# Antibody replacements against an MbcA/ParS/Xre antitoxin family protein

The surface covered by this antibody Fv consisted of helices and adjoining loops, with a mixture of oily, aromatic and charged side chains. It belonged to an MbcA/ParS/Xre antitoxin family protein, possibly a single domain, from an unclassified Marinifilum. All structures and all gains or losses in binding were computed, not measured.

Target sequence: MKQDENKTIDDPTPEDLLVKGVELFGSKVKFDHWMNCPNSFLGEIKPYYLMFESGGIKKIYDELIRLEYGVFR

Starting Fv: VH: EVQLVESGGGLVQPKGSLKLSCAASGFTFSDYDMNWVRQAPGKGLEWVARINSKSEGGVTYYADSVKDRFTISRDDSQSMLYLQMNNLKTEDTAMYYCVRSSIGYWGQGTSVTVSS VL: DIQMTQSPASLSASVGETVTITCRASGNVYFQFAWFQQKQGKSPQLLVYNSHNLADGVPSRFSGSGSGTQYSLKINSLQPEDFGSYYCQHLSSKPSTFGGGTKLEIK

Predicted complex (target, then binder):
Amino acid sequence: MKQDENKTIDDPTPEDLLVKGVELFGSKVKFDHWMNCPNSFLGEIKPYYLMFESGGIKKIYDELIRLEYGVFR
Amino acid sequence: EVQLVESGGGLVQPKGSLKLSCAASGFTFSDYDMNWVRQAPGKGLEWVARINSKSEGGVTYYADSVKDRFTISRDDSQSMLYLQMNNLKTEDTAMYYCVRSSIGYWGQGTSVTVSS
Amino acid sequence: DIQMTQSPASLSASVGETVTITCRASGNVYFQFAWFQQKQGKSPQLLVYNSHNLADGVPSRFSGSGSGTQYSLKINSLQPEDFGSYYCQHLSSKPSTFGGGTKLEIK
Repeated sequence: MKQDENKTIDDPTPEDLLVKGVELFGSKVKFDHWMNCPNSFLGEIKPYYLMFESGGIKKIYDELIRLEYGVFR
Repeated sequence: EVQLVESGGGLVQPKGSLKLSCAASGFTFSDYDMNWVRQAPGKGLEWVARINSKSEGGVTYYADSVKDRFTISRDDSQSMLYLQMNNLKTEDTAMYYCVRSSIGYWGQGTSVTVSS
Repeated sequence: DIQMTQSPASLSASVGETVTITCRASGNVYFQFAWFQQKQGKSPQLLVYNSHNLADGVPSRFSGSGSGTQYSLKINSLQPEDFGSYYCQHLSSKPSTFGGGTKLEIK
């Protein structure tokens, strides 16, 4: 049983992004498309541009978690 | 309409000091990591320093070749990036570029020549 | 620190040819990889980010590929405007480095 008191990862890796994104969108192709489209919750830029800024991977990951909650709520 | 305009370059003697400036416009400056990258004449690109965005704590990083001699800083209210260069060496001769994020926009550069 | 070994250092090719430039990292960099073009007297311009995505406005004759420690930039059907220098860069939230560069001369 994994510990679930925090469903987000505090310091996600690129692999953590891929796993979560593929889970949410169903395929790597669909996740790649989402990563390459400007996103209003991330400042109207492509999430891929954030991937290489400090804290950017975390910001993208948190947005994936937010979308996951919206899908199931 | 993102613009980065470097200034403050020039000719300086070894062991001298110089402060470079970069005026930013066309984006919310405080949201972005900022970098200095240099290029010696006829040579490749060398990353010099980075300062993270304010929300990421403004943490600074330096290449080993400039550590303890150069200081990167930012003024978010004026959208300005700075590089204070002390104890300059001839090896510091280069074009210095202001760069938004690691893959972002590049300025046109300001030239620094360290020569006797 | 991750070192970037870029090859070849220089390359001469004719218009219409296809060329490939490679970059090897000393450790796994996943997709945190970019390619830049620098024309004589100009600042560098982004060509490829995330190892395989073309930056806006970059012609489709450019492509990036690779994984792990090996990455490549391919230029199909070279045009006169493609001459210049090319650099790879490892991109991360920590200090990053450039490859040594490739000077592409068209003759």

HC and LC mark the antibody's heavy and light chains, numbered sequentially, and unmarked residues are the target's. Each mutant was compared with the parent, the best design up to that point.

## HC p.Glu56Asn and LC p.His52Arg

These replacements in CDR-H2 and CDR-L2 lowered predicted affinity, so the starting design remained the parent. They removed an acid and added a positive charge, but neither design had a reliable binding mode from which to explain the result.

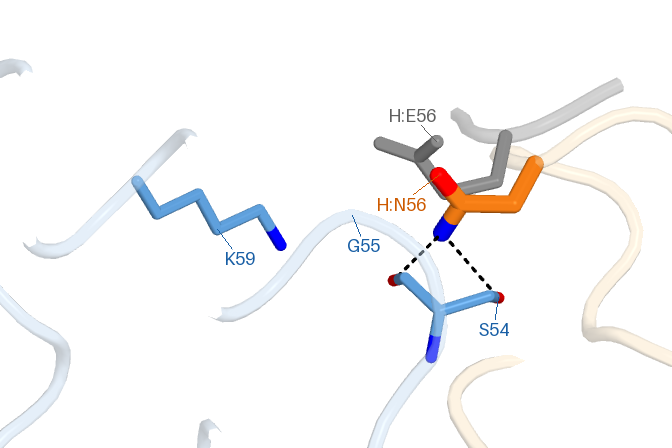
HC p.Glu56Asn near Ser54, Gly55 and Lys59, with the old side chain gray, the new one orange and target residues blue. These views use one predicted model apiece and draw its polar contacts as dashes; a bond that most other predictions lack is treated as absent in the text.

## HC p.Ser53Lys and LC p.Phe33Trp

Predicted affinity rose, and this mutant became the parent. A defined complex emerged, in which HC Lys53 of CDR-H2 formed a salt bridge with Glu53 and hydrogen bonded to the side chain and backbone of Ser54. LC Trp33 in CDR-L1 made no stable contact. A long, positive side chain plausibly suited this acidic loop, although the replacements were not tested separately.

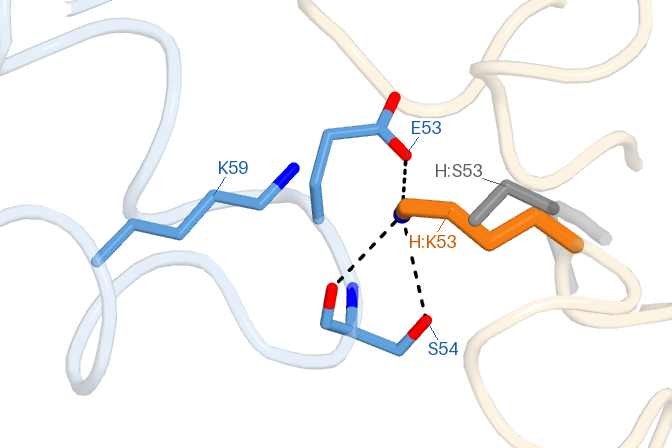
HC p.Ser53Lys with Glu53, Ser54 and Lys59.

## HC p.Lys53Phe and LC p.Tyr49Thr

The pair gave lower predicted affinity and was discarded. Phenylalanine could not reproduce the lysine's salt bridge. Threonine was much shorter than framework LC Tyr49, which had hydrogen bonded to Asn36 and Lys46 and lain against Tyr48 and Tyr49. Either change might explain why the binding mode became uncertain.

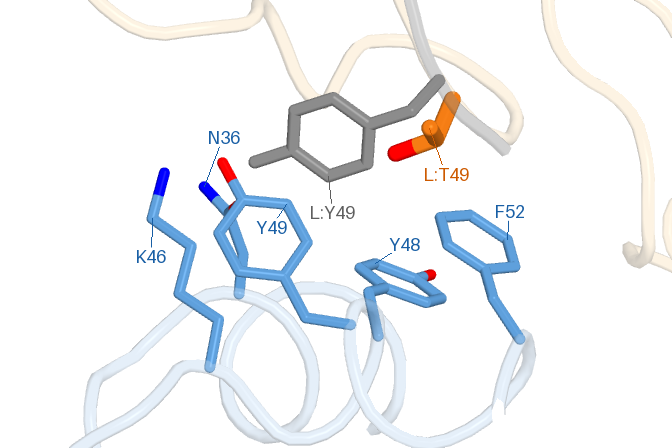
LC p.Tyr49Thr with Asn36, Lys46, Tyr48, Tyr49 and Phe52.

## HC p.Gly104Gln and LC p.Tyr49Asn

Higher predicted affinity made this mutant the next parent. HC Gln104 in CDR-H3 only grazed Phe52, while LC Asn49 traded the tyrosine's contacts for packing against Phe52. LC Asn53 now reached Asn36 and Lys46, though LC His52 lost its hydrogen bond to Asp32. The smaller residue may have let neighboring CDR-L2 settle differently.

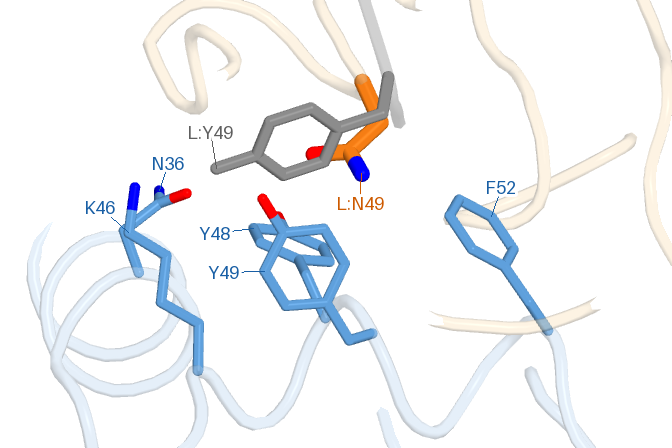
LC p.Tyr49Asn with Asn36, Lys46, Tyr48, Tyr49 and Phe52.

## LC p.Ala55Glu, p.Leu91Ala and p.Pro95Ser

Together these raised predicted affinity, and all were kept. Where alanine had made no lasting contact, LC Glu55 in CDR-L2 packed against Tyr49 and hydrogen bonded to it, a natural pairing of carboxylate and phenol. In CDR-L3, LC Ala91 still touched Phe52 and position 95 stayed clear of the target. The new bond may have helped offset one lost between LC Asn53 and Lys46.

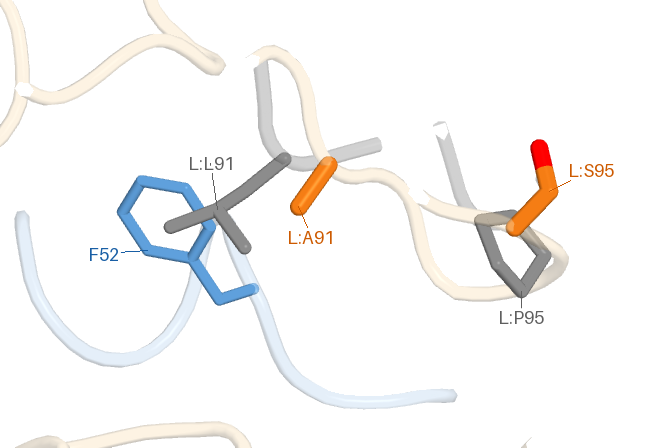
LC p.Leu91Ala and p.Pro95Ser with Phe52.

## HC p.Glu56Ser and LC p.Tyr30Thr, p.Phe31Leu and p.Trp33Phe

This combination had higher predicted affinity and replaced the parent. HC Ser56 exchanged packing on Ser54 and Gly55 for a hydrogen bond to Ser54. In CDR-L1, LC Thr30 preserved the tyrosine's contacts with Pro14, Glu15 and Leu18, and LC Leu31 added Leu17 to its hydrophobic partners Leu18 and Met51.

The backbones of LC Leu31, Phe33 and Asn50 gained hydrogen bonds to Tyr48, while LC Asn50 and His52 bonded to Asp32. Smaller side chains perhaps allowed a closer fit, but no single replacement could be credited.

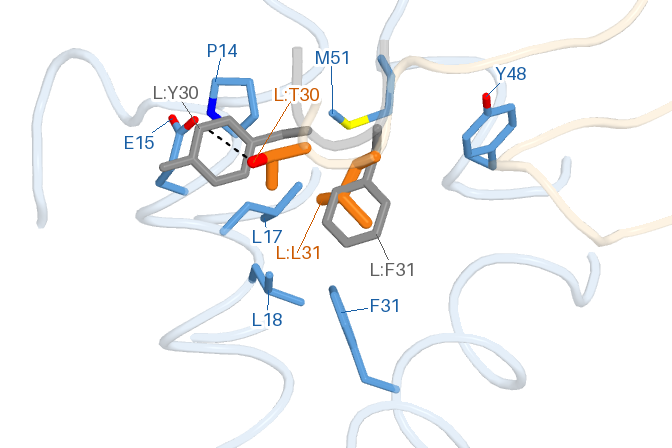
LC p.Phe31Leu and p.Tyr30Thr with Pro14, Glu15, Leu17, Leu18, Phe31, Tyr48 and Met51.

## HC p.Asp33Glu and LC p.Asn53His, p.Leu54Asn and p.Ser92Arg

Predicted affinity fell sharply, and the parent stood. In CDR-H1, the longer HC Glu33 stayed near the like-charged Glu53 but lost two of the aspartate's hydrogen bonds, to Glu53 and Ser54. HC Lys53 also lost its bonds to Ser54 and approached the positive Lys59. This disruption probably outweighed the extra contacts of LC His53 with Asp32, Asn36 and Tyr48. Neither LC Asn54 nor LC Arg92 engaged the target.

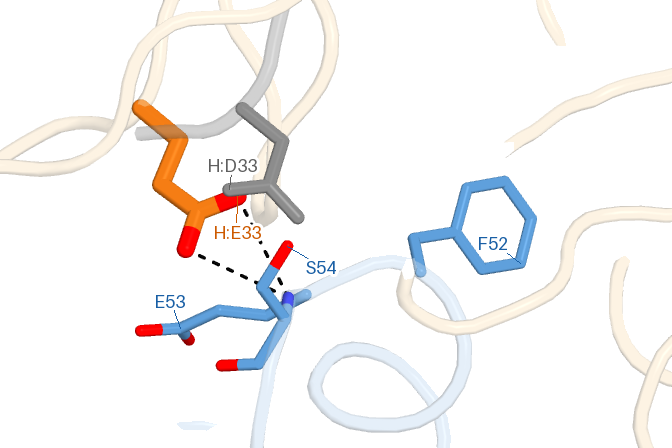
HC p.Asp33Glu with Phe52, Glu53 and Ser54.

## HC p.Gln104Gly and LC p.Leu31Phe and p.Ala91Gly

These left predicted affinity about the same and were not adopted. LC Phe31 gained packing on Pro14 and Tyr48 but gave up Leu17 and the backbone bond to Tyr48, while LC Thr30 lost Pro14 and Glu15. LC Gly91 only brushed Met51 and Phe52, and HC position 104 had no stable contact either way. Gains and losses apparently balanced.

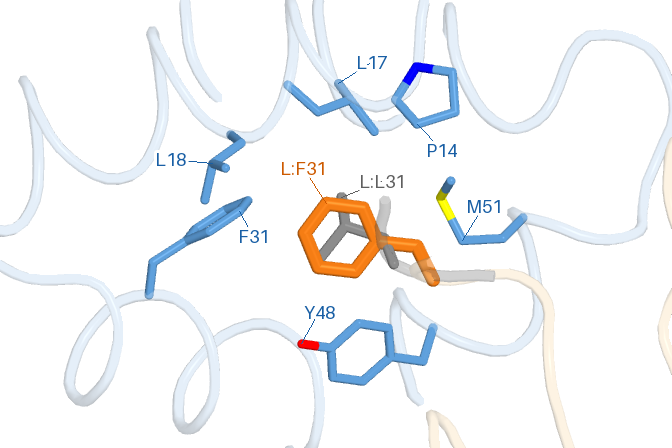
LC p.Leu31Phe with Pro14, Leu17, Leu18, Phe31, Tyr48 and Met51.

## HC p.Asn52His and LC p.Ser51Ile

Little changed in predicted affinity, so the parent was retained. HC His52 in CDR-H2 rested against Ser54 as asparagine had, and LC position 51 in CDR-L2 remained out of contact. LC Phe33 and Asn50 lost hydrogen bonds, suggesting that those were not indispensable.

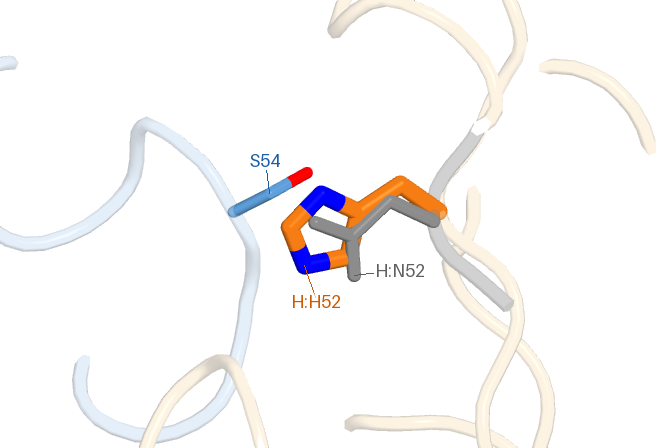
HC p.Asn52His with Ser54.

## LC p.Ala34Lys and p.Ser93Arg

Much lower predicted affinity ruled out this mutant, which had no dependable binding mode. LC Ala34 in CDR-L1 had lightly touched Tyr48, and LC Ser93 in CDR-L3 had skimmed Phe52, Glu53 and Ser54. Long, charged side chains may have lacked room at one or both sites.

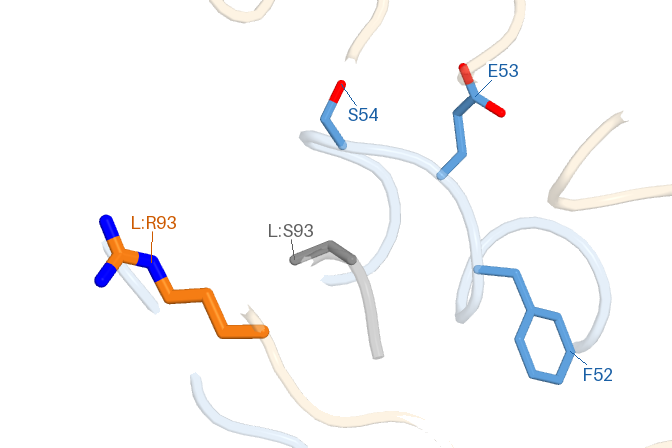
LC p.Ser93Arg laid onto the parent's pose, with Phe52, Glu53 and Ser54.

## LC p.Thr30Ser, p.Asn49Arg, p.Asn53Ser and p.Ser93Asp

The mutant had far lower predicted affinity and was dropped, its placement being uncertain. In the parent, LC Thr30 had bonded to Glu15, LC Asn49 to Asn36 and LC Asn53 to Asp32. The serines may have weakened such contacts, while arginine near Lys46 and aspartate near Glu53 risked repulsion.

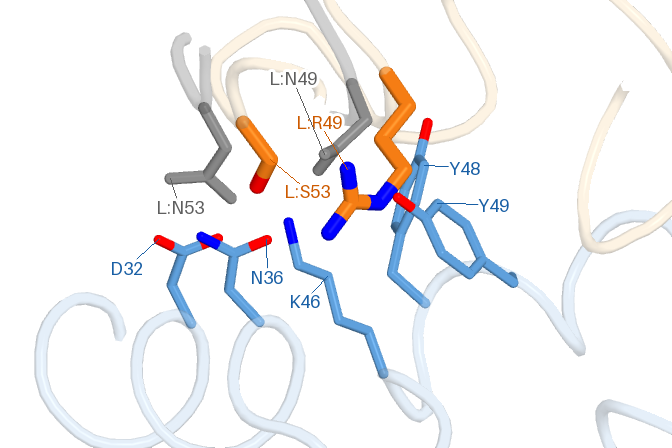
LC p.Asn49Arg and p.Asn53Ser laid onto the parent's pose, with Asp32, Asn36, Lys46, Tyr48 and Tyr49.

## HC p.Ser56Tyr and LC p.Asn49Tyr

Two tyrosines lowered predicted affinity, leaving the parent in place. HC Tyr56 lay against Ser54 and Gly55 without the serine's hydrogen bond. LC Tyr49 added a bond to Lys46 and packing on Asn36, yet the backbones of LC Phe33 and Asn50 released Tyr48. Extra bulk may have bought local contacts at the expense of overall fit.

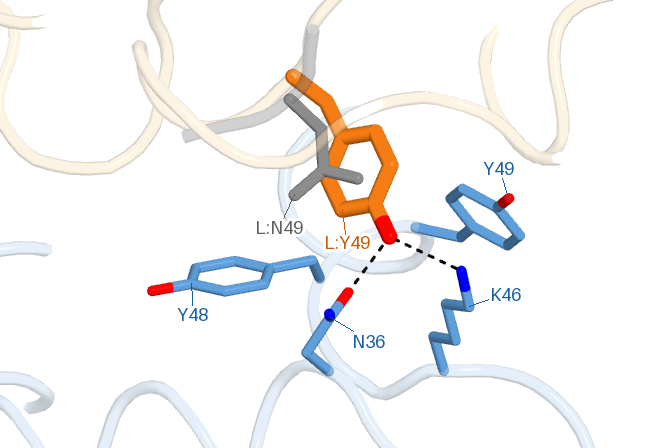
LC p.Asn49Tyr with Asn36, Lys46, Tyr48 and Tyr49.

## LC p.Asn53Gly and p.Asp56Tyr

Predicted affinity was essentially unchanged, and neither CDR-L2 replacement was kept. LC Gly53 lost the bond to Asp32 and most contact with Asn36, while LC Tyr56 grazed Lys46 as aspartate had. LC Thr30 lost Pro14 and Glu15, but new contacts, including LC Leu31 with Phe31 and LC Gln32 with Pro14, may have compensated.

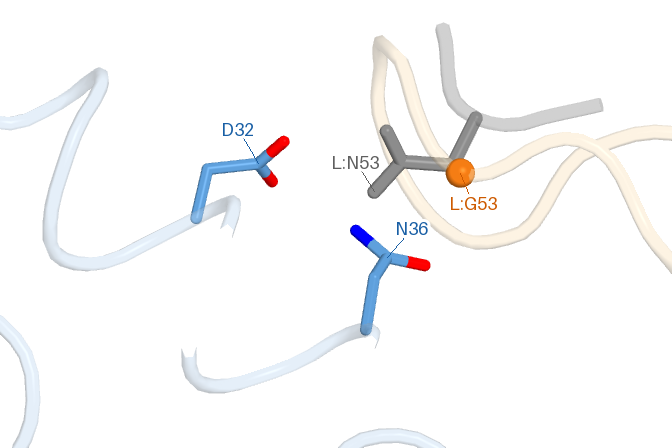
LC p.Asn53Gly with Asp32 and Asn36.

## HC p.Lys53Glu and LC p.Asn50Leu, p.Asn53Gln and p.Ser93Trp

A steep fall in predicted affinity eliminated this mutant, and no reliable complex was found. HC Glu53 put an acid where lysine had paired with the target's Glu53, probably causing repulsion. The side chain of LC Leu50 could not hydrogen bond to Asp32 as asparagine had. Enlarging LC positions 53 and 93 may also have contributed.

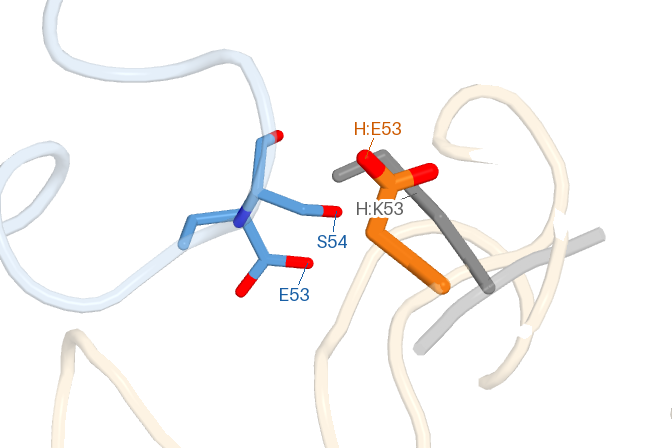
HC p.Lys53Glu laid onto the parent's pose, with Glu53 and Ser54.

## HC p.Asp31Glu and p.Arg50Tyr

This pair gave much lower predicted affinity and was rejected, with the binding mode unresolved. HC Asp31 in CDR-H1 had scarcely reached Glu53, whereas HC Arg50 in CDR-H2 had hydrogen bonded to the Phe52 backbone. Losing that donor and its positive charge beside an acidic loop seemed the likelier cause.

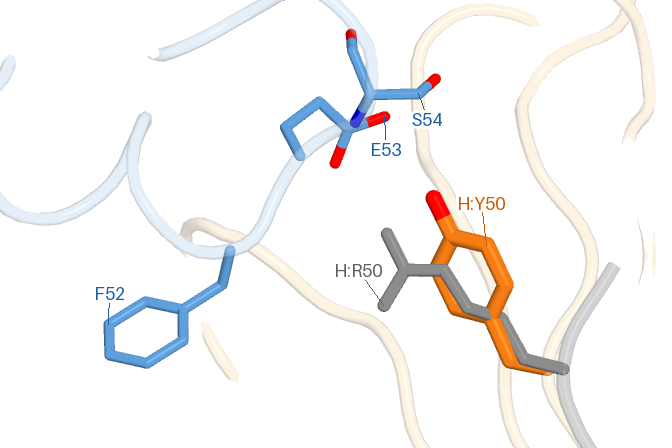
HC p.Arg50Tyr laid onto the parent's pose, with Phe52, Glu53 and Ser54.

## LC p.Leu54Phe, p.Glu55Leu and p.Asp56Tyr

Predicted affinity was far lower with these CDR-L2 replacements, so the parent was kept. The mutant could not be placed reliably. LC Leu54 had made no stable contact, and LC Tyr56, near Lys46, had been tolerated in another mutant. Suspicion therefore fell on leucine's inability to preserve the hydrogen bond from LC Glu55 to Tyr49, though LC Phe54 could also have distorted the loop.

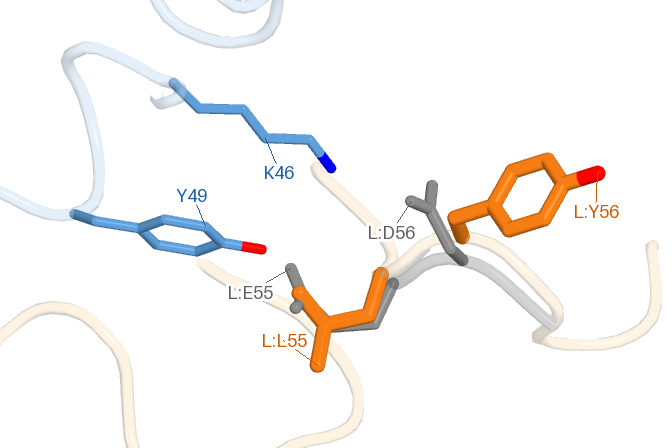
LC p.Glu55Leu and p.Asp56Tyr laid onto the parent's pose, with Lys46 and Tyr49.

## The resulting design

The best design was the sixth mutant, with a confidently modelled interface and far higher predicted affinity than the start. It carried HC Lys53, Ser56 and Gln104 and LC Thr30, Leu31, Asn49, Glu55, Ala91 and Ser95, with LC Phe33 restored.

Final Fv: VH: EVQLVESGGGLVQPKGSLKLSCAASGFTFSDYDMNWVRQAPGKGLEWVARINKKSSGGVTYYADSVKDRFTISRDDSQSMLYLQMNNLKTEDTAMYYCVRSSIQYWGQGTSVTVSS VL: DIQMTQSPASLSASVGETVTITCRASGNVTLQFAWFQQKQGKSPQLLVNNSHNLEDGVPSRFSGSGSGTQYSLKINSLQPEDFGSYYCQHASSKSSTFGGGTKLEIK

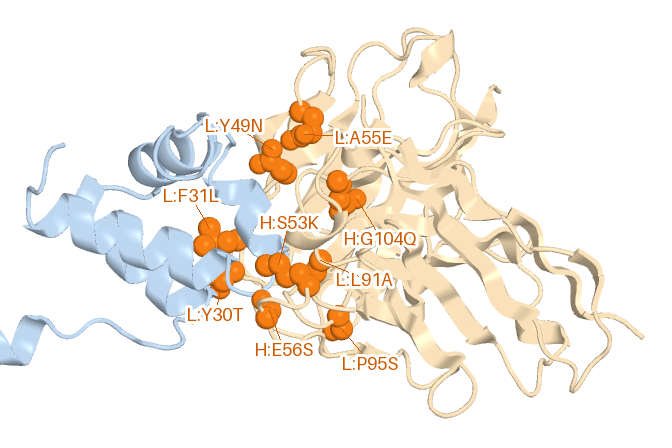
The whole final complex, target pale blue and binder pale orange, with side chains that differ from the start as orange spheres.

## What the target wanted from a binder

Around Phe52, Glu53 and Ser54, the predictions favored positive hydrogen-bond donors at HC 50 and 53, with short polar partners at HC 33 and 56. HC Ser102 added a bond to Glu53.

On the light chain, they favored a hydrophobic residue at LC 31 against Leu18 and Met51, a compact amide at LC 49 beside Asn36 and Tyr48, and a carboxylate at LC 55 for Tyr49. Polar CDR-L2 residues faced Asp32, though individual bonds there appeared dispensable. HC Ile103 on Ile45 and Tyr49, and LC Ala91 on Phe52, supplied further packing.

The predictions argued against new acids near Glu53, removing the charges at HC 50, HC 53 or LC 55, and bulky residues at LC 34 or 93. Because every mutant combined replacements, these preferences remained inferences about individual positions.